User: What is the starting design, and how does it sit on its target?

Expert: It is a 93-residue minibinder against a DsrE family protein from Actinomycetes.

Target: MTAPGRTTPPVATATAAGDAPAWDLLLVLLGAPYAGDTVSTALTWARAAVAAGTRVQVWTCGYATSLSQAALGHAKVAHPLRRHEEHPTSVAWLDALVAEHPDRVRWLVCRFCSEERGQGPHVPAVRVRPAMSFVRHVRESAKTVVVGVV

Starting binder: GEEELYKFINKIIMKLPDGILIFEATANGHSIISILHGVIIRIDEKDGKLSAIVENILKKRKIKLPGDKKLNDESEKYVKELKKLVDEELKKQ

Co-folded model of the target and the binder:
């Protein structure tokens, strides 16, 4: 049985061939993801944007990097007396979104912020990036939106 | 609902000329802020109906700094273009 072919990595000429950014929207999520509506806002927006054909990246920084840790699993820990309710974690939402739209959605995790917080491994659906790559992601996106939560 | 609200917000943002924006979600509604042009778009949903207002943030300032007139004139021109864009998108709802 022949192993699946491994394609040659693409030649890095795409930026020279196009005048437009490769991505349409970068959503920047900062801070405490469960203290407000940041998770709901980011995921609802990304889903609506992708449905409209928008190519979306989400950059997480600060405690927002916690949203993609593998240890969260797909279902929140059920209360022993209220097991009839199942509430998906951010990982469940992330996995579904990226799996449904792998060419239109990218979830980015600031490595510095994650390591500073002692976080464990992130799910394979996300990309852990050096903090300095943030500027590159801004430059490759037509719009950058900082999401505020109150 | 909420999906239709964010579809509308996304459409507006993608049509703006600004490359970097701030978005806020508050108890009073949703705002798209262009600091570069001194403009805010306030978007609300009530009973399934979307509404939006475009404001020139610079008009609320009482302090006049060097260059304020030019900045305000540029913002007023931008506000006029944005009102037209927003009104057109609202009619499609």
């Amino acid at each position: 049985m022949t192993a699946p072919g491994r394609t040659t990595p693409p030649v890095a000429t795409a930026t020279a061939a196009g005048d437009a950014p490769a991505w349409d929207l970068l959503l920047v999520l900062l801070g405490a993801p469960y203290a407000g509506d940041t998770v709901s806002t980011a995921l609802t927006w990304a889903r609506a944007a992708v449905a409209a054909g928008t190519r979306v990246q989400v950059w997480t920084c600060g405690y927002a990097t916690s949203l993609s840790q593998a240890a969260l699993g797909h279902a929140k820990v059920a209360h022993p007396l209220r097991r009839h309710e199942e509430h998906p974690t951010s990982v469940a939402w992330l996995d579904a979104l990226v799996a449904e739209h792998p060419d239109r959605v990218r979830w980015l995790v600031c490595r510095f912020c994650s390591e500073e917080r002692g976080q464990g491994p992130h799910v394979p659906a996300v990309r852990v990036r050096p903090a300095m790559s943030f500027v590159r992601h801004v430059r490759e996106s037509a719009k950058t939106v900082v999401v505020g939560v109150v | 609902g909420e999906e239709e609200l964010y579809k509308f917000i996304n459409k507006i943002i993608m049509k703006l000329p600004d490359g970097i924006l701030i978005f806020e979600a508050t108890a009073n509604g949703h705002s798209i802020i262009s600091i570069l042009h001194g403009v805010i778009i306030r978007i609300d949903e009530k009973d399934g109906k979307l509404s939006a207002i475009v404001e020139n943030i610079l008009k609320k300032r009482k302090i006049k700094l060097p260059g304020d007139k030019k900045l305000n004139d540029e913002s007023e021109k931008y506000v006029k273009e944005l009102k037209k864009l927003v009104d057109e998108e609202l009619k499609k709802q």

All structures and outcomes here come from computational prediction, not from experiment. The binder's first helix lies against a target helix, with binder Tyr6, Ile9, Asn10 and Ile13 gathered around target Trp45. Binder Leu21 and Phe23, in the first strand, pair through backbone hydrogen bonds with the target stretch from Thr144 to Gly148.

User: What does changing binder Gly19 to Lys do?

Expert: It is predicted to improve binding, and this mutant becomes the current lead. The loop residue keeps its backbone hydrogen bond with target Thr144, while the new side chain reaches the backbone of target Ser141, plausibly adding an anchor.

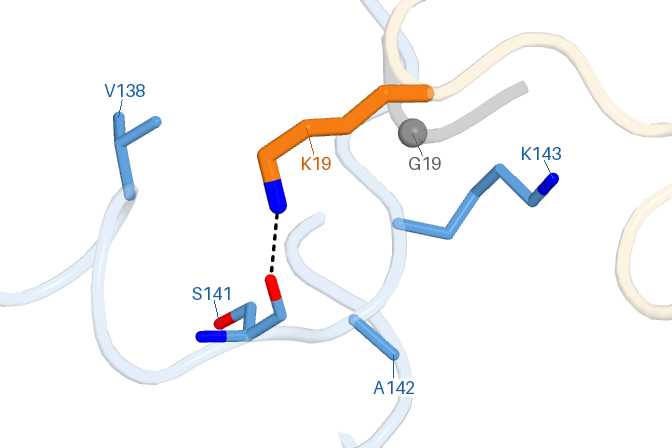
Gly19 to Lys near target Ser141 and Lys143, with the old side chain gray, the new one orange and target residues blue. Each close-up shows one of several predicted models, with close polar atoms joined by dashes; the text follows the consensus of the predictions, so the two can differ.

User: And Tyr6 to Pro?

Expert: A large predicted loss, so Tyr stays. Its ring lies against target Thr41, Thr44 and Trp45, and it hydrogen-bonds to Thr41. Proline loses Thr41, and binder Phe23 slips off target Trp45. Less coverage and a strained helix are likely causes.

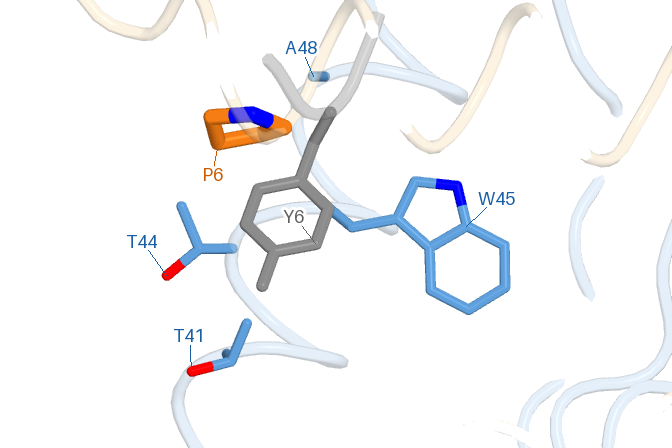
Tyr6 to Pro beside target Thr41, Thr44 and Trp45.

User: What about Leu16 to Asp?

Expert: Predicted binding is essentially unchanged, and Leu stays. Either loop residue bonds to target Lys143 through its backbone, which may explain why the side chain matters little.

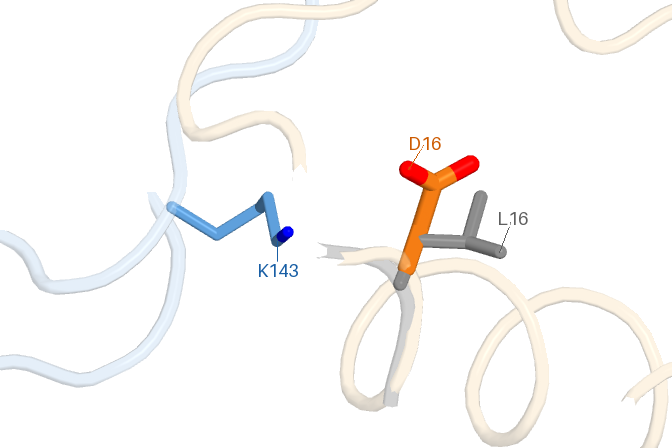
Leu16 to Asp beside target Lys143.

User: Suppose Ile13 to Val, Leu21 to Phe and Glu24 to Lys come together?

Expert: They give a predicted gain and form the current lead. Val13 retains target Trp45 and Lys143 but gives up Val145, which Phe21 now covers while preserving the strand pairing. Lys24 rests against target Val150, where Glu only grazed Gly148. Added nonpolar contact may help, though no single substitution can be credited. The bond from binder Lys19 to target Ser141 disappears, so it seems dispensable.

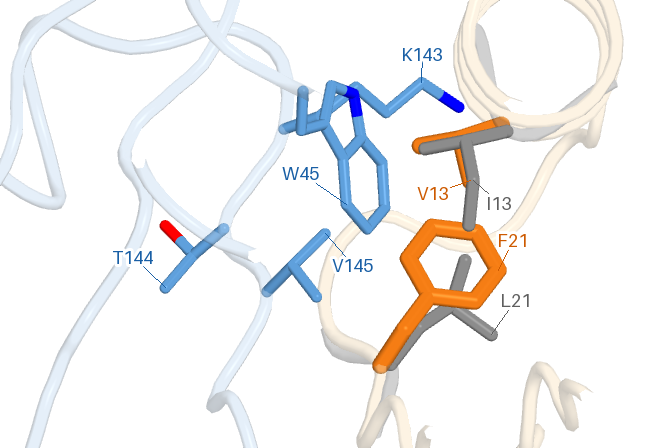
Ile13 to Val and Leu21 to Phe near target Trp45, Lys143 and Val145.

User: How does Ile20 to Asp fare?

Expert: It makes no real predicted difference and is not kept. Both strand residues merely brush target Thr144, so little contact is at stake.

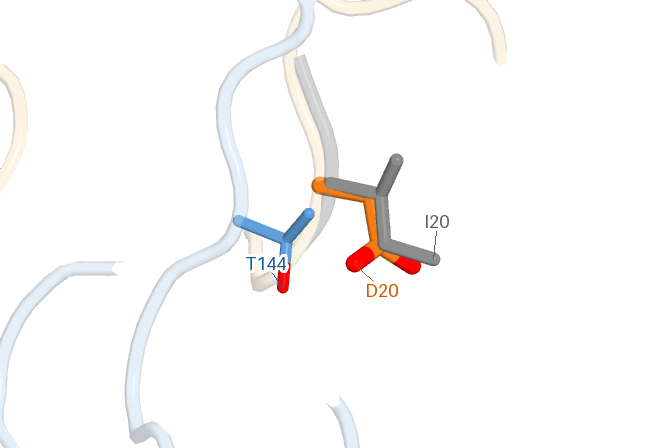
Ile20 to Asp beside target Thr144.

User: What about Tyr6 to Phe, Ile22 to Lys and Ser34 to Lys?

Expert: This mutant is predicted to improve binding and takes over as the current lead. Phe6 covers the same target residues as Tyr without the hydrogen bond to Thr41, suggesting that the ring matters more than the hydroxyl. Lys22 only skims the target strand, and position 34 has no lasting target contact either way. Binder Phe21 gains target Lys143, while binder Thr26 loses target Val150. These contacts do not reveal which substitution helps.

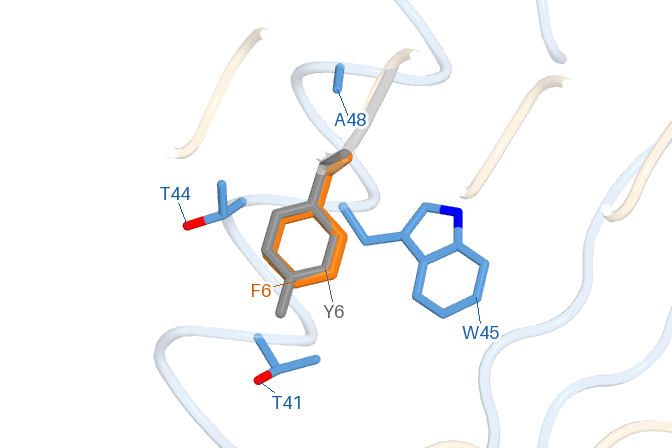
Tyr6 to Phe beside target Thr41, Thr44 and Trp45.

User: And Lys7 to Phe, Met14 to Tyr and Lys22 to Leu?

Expert: Predicted binding drops sharply, so none is kept. Phe7 extends from target Ala48 to Ala51 and Ala52, and Leu22 settles against target Val146. However, Met14 nestles against target Asp24, Leu25 and Lys143, whereas Tyr hardly reaches Lys143. The binder shifts, and its Asn10 stops packing against target Trp45. A rigid ring may fit poorly where flexible methionine sits, although the causes are not separated.

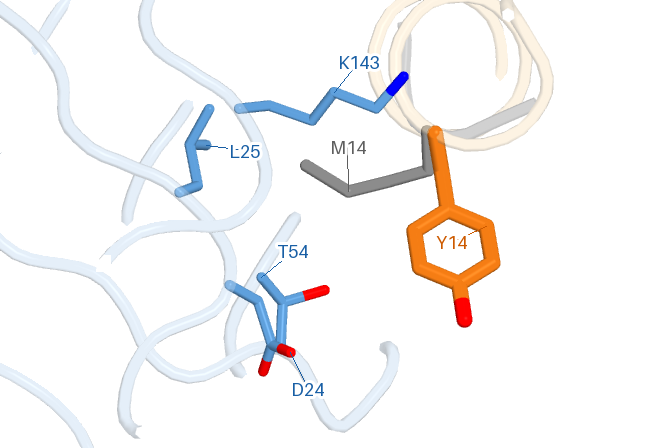
Met14 to Tyr near target Asp24, Leu25 and Lys143.

User: What does Ala25 to Leu do?

Expert: The prediction hardly moves, and Ala stays. Alanine grazes target Thr41, while leucine reaches target Asp37. A nonpolar group against a charged one probably offers little.

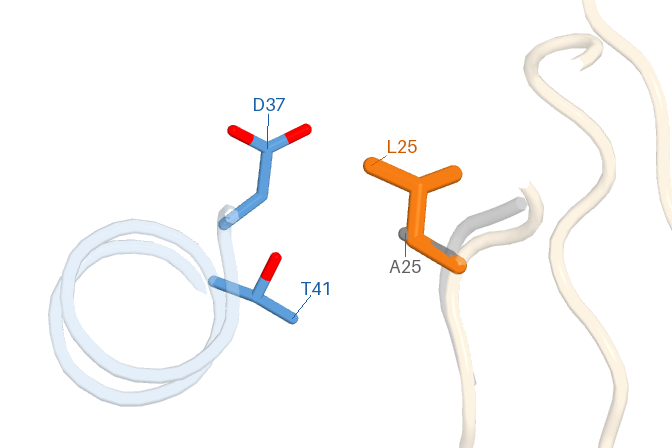
Ala25 to Leu near target Asp37 and Thr41.

User: How about Met14 to Asp, Lys22 to Ile and Phe23 to Leu?

Expert: Together they are predicted to impair binding greatly, leaving the current lead in place. Asp14 loses target Leu25 and Asp24, whose like charge may repel it. Leu23 keeps the strand pairing and target Trp45, but lacks the ring's reach to Thr41. Ile22 makes only glancing contact and appears in earlier leads, so the other two are likelier causes.

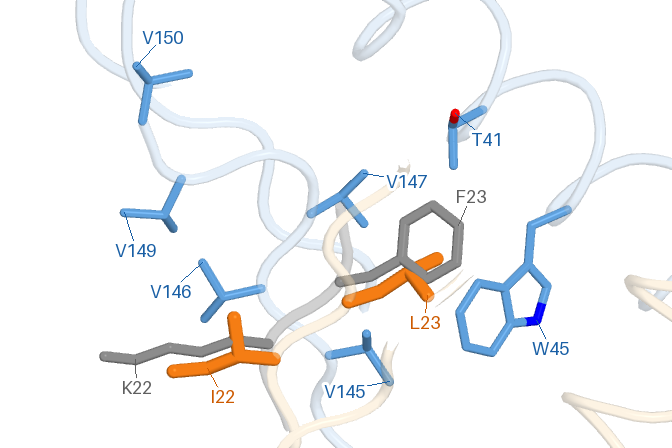
Phe23 to Leu and Lys22 to Ile near target Thr41, Trp45 and Val146.

User: And Glu3 to Gly, Met14 to Leu and Asp68 to Glu?

Expert: Predicted binding holds about level, and none is carried forward. Position 3 scarcely meets target Ala48, and position 68 has no stable target contact. Leu14 keeps target Asp24 but loses Leu25 and Lys143. Methionine's full set of contacts thus seems optional, at least with a similarly sized nonpolar replacement.

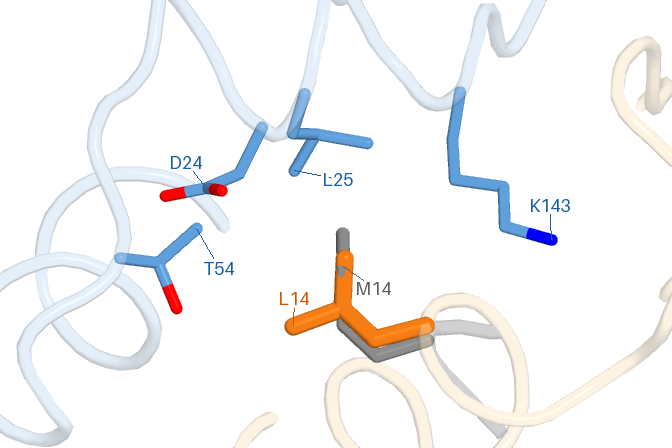
Met14 to Leu near target Asp24, Leu25 and Lys143.

User: What happens with Asn10 to Val, Ile20 to Tyr and Lys24 to Ile?

Expert: The result is a large predicted loss, and the mutant is dropped. It has no reliable placement on the target, so new contacts cannot be read. In the current lead, Asn10 hydrogen-bonds to target Trp45 and Thr54, which valine's side chain cannot do. That is a plausible cause, but the changes at Ile20 and at Lys24, which touches target Val150, may contribute.

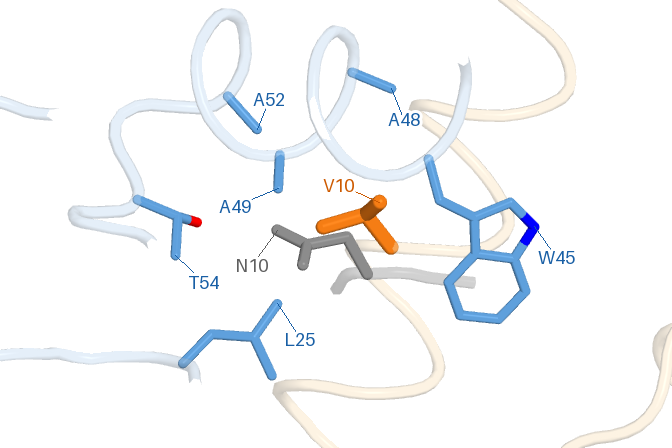
Asn10 to Val near target Trp45, Ala49 and Thr54.

User: And Phe6 to Ser, Ile9 to Leu and Lys19 to Trp?

Expert: These are predicted to impair binding severely and are discarded. Ser6 gains a hydrogen bond to the backbone of target Trp45 but loses Thr41. Leu9 still touches target Trp45, and Trp19 keeps the backbone bond with target Thr144. The missing ring is the leading suspect, apparently not offset by new polar contacts.

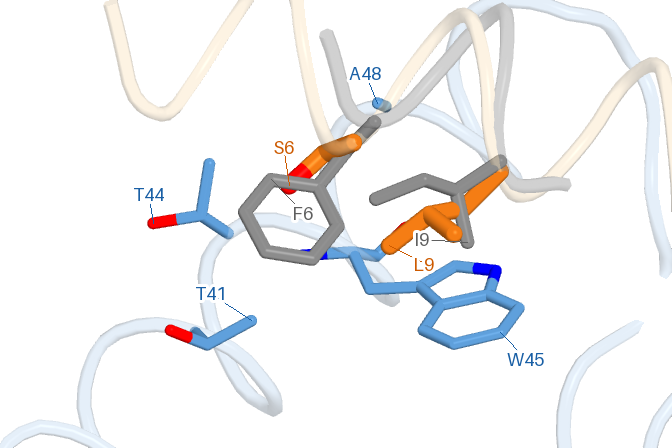
Phe6 to Ser and Ile9 to Leu near target Thr41, Thr44 and Trp45.

User: What about Phe6 to Asn, Leu16 to Met and Pro17 to His?

Expert: A large predicted loss leaves the current lead standing. The mutant's position is too uncertain to assign contacts. Small, polar asparagine probably cannot cover the target helix as Phe6 does, though altering the loop beside target Lys143 could also matter.

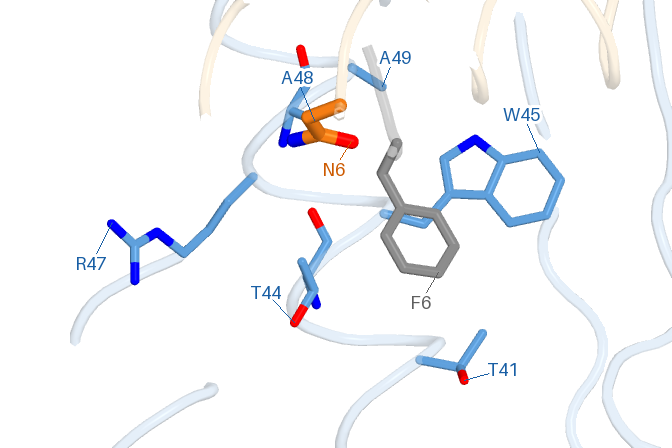
Phe6 to Asn, with the mutant overlaid on the earlier design's pose, near target Thr41, Thr44 and Trp45.

User: And Phe6 to Ile, Pro17 to Ile and Phe21 to Ala?

Expert: Predicted binding falls steeply, with no trustworthy arrangement of the complex, so none is kept. Isoleucine is nonpolar but lacks the flat face of Phe6, and alanine is probably too short to cover target Lys143 and Val145 as Phe21 does. Pro17 has little target contact to lose, but may shape the loop. The effects cannot be disentangled.

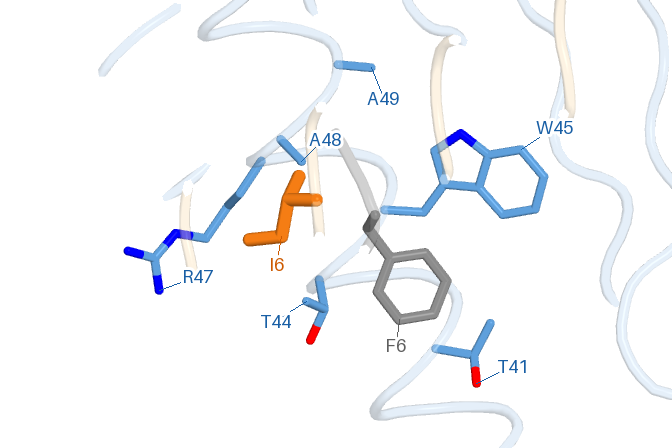
Phe6 to Ile, with the mutant overlaid on the earlier design's pose, near target Thr41, Thr44 and Trp45.

User: What does Ile40 to Leu do?

Expert: It brings a large predicted loss, so Ile stays. Neither residue, in the binder's third strand, makes lasting target contact, yet the binder moves. Its Asn10, Phe21 and Phe23 lose packing with target Trp45, Lys143 and Thr41, respectively, while other contacts form. The different branching may disturb the fold behind the interface.

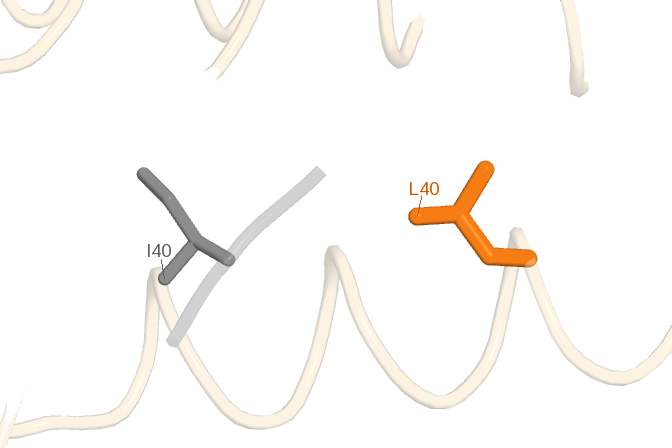
Ile40 to Leu, with the old binder overlaid on the new pose and no target residue near enough to draw.

User: And Ile20 to Asp on the current lead?

Expert: Again there is no appreciable predicted change, and Ile stays. Position 20 still only brushes target Thr144. Binder Lys22 picks up target Val149 and Val150 without evident benefit.

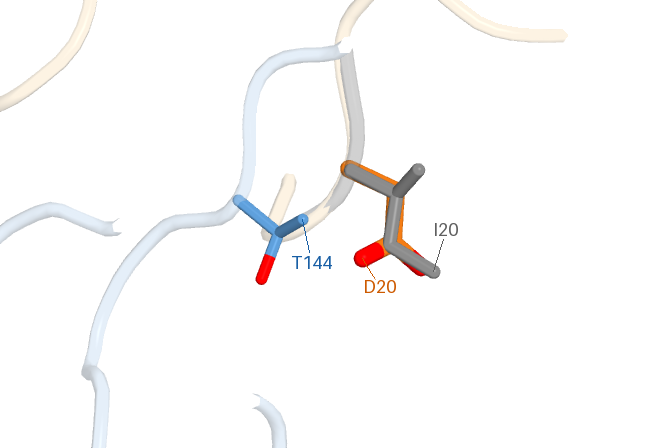
Ile20 to Asp next to target Thr144.

User: Which design comes out best?

Expert: The one carrying Tyr6 to Phe, Ile13 to Val, Gly19 to Lys, Leu21 to Phe, Ile22 to Lys, Glu24 to Lys and Ser34 to Lys. It shows a large predicted gain over the start, with a confidently modelled interface.

Final binder: GEEELFKFINKIVMKLPDKIFKFKATANGHSIIKILHGVIIRIDEKDGKLSAIVENILKKRKIKLPGDKKLNDESEKYVKELKKLVDEELKKQ

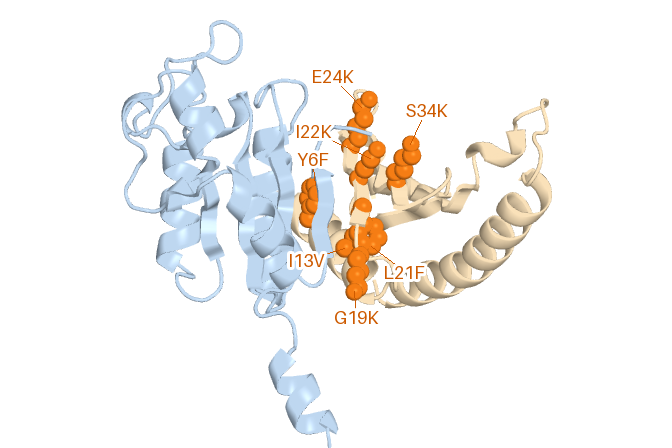
The final complex, with the target pale blue, the binder pale orange and side chains differing from the start as orange spheres.

User: So what does this target want from a binder?

Expert: The predictions favor a helix packed around target Trp45 and a strand paired with target Thr144 to Gly148. On the binder's helix, they favor an aromatic ring at 6, aliphatic side chains at 9 and 13, hydrogen-bonding Asn at 10, and Met or Leu at 14. Along its loop and strand, they favor Lys at 19 and Phe at 21 and 23, with Lys24 reaching target Val150. Much of this rests on combined substitutions.

Binder positions 16 and 20 tolerate Asp, and extra bulk at 25 brings no predicted benefit. The predictions argue against losing the ring at 6, placing Tyr or Asp at 14, removing the amide at 10, or swapping Ile40 for Leu, even though that residue lies away from the interface.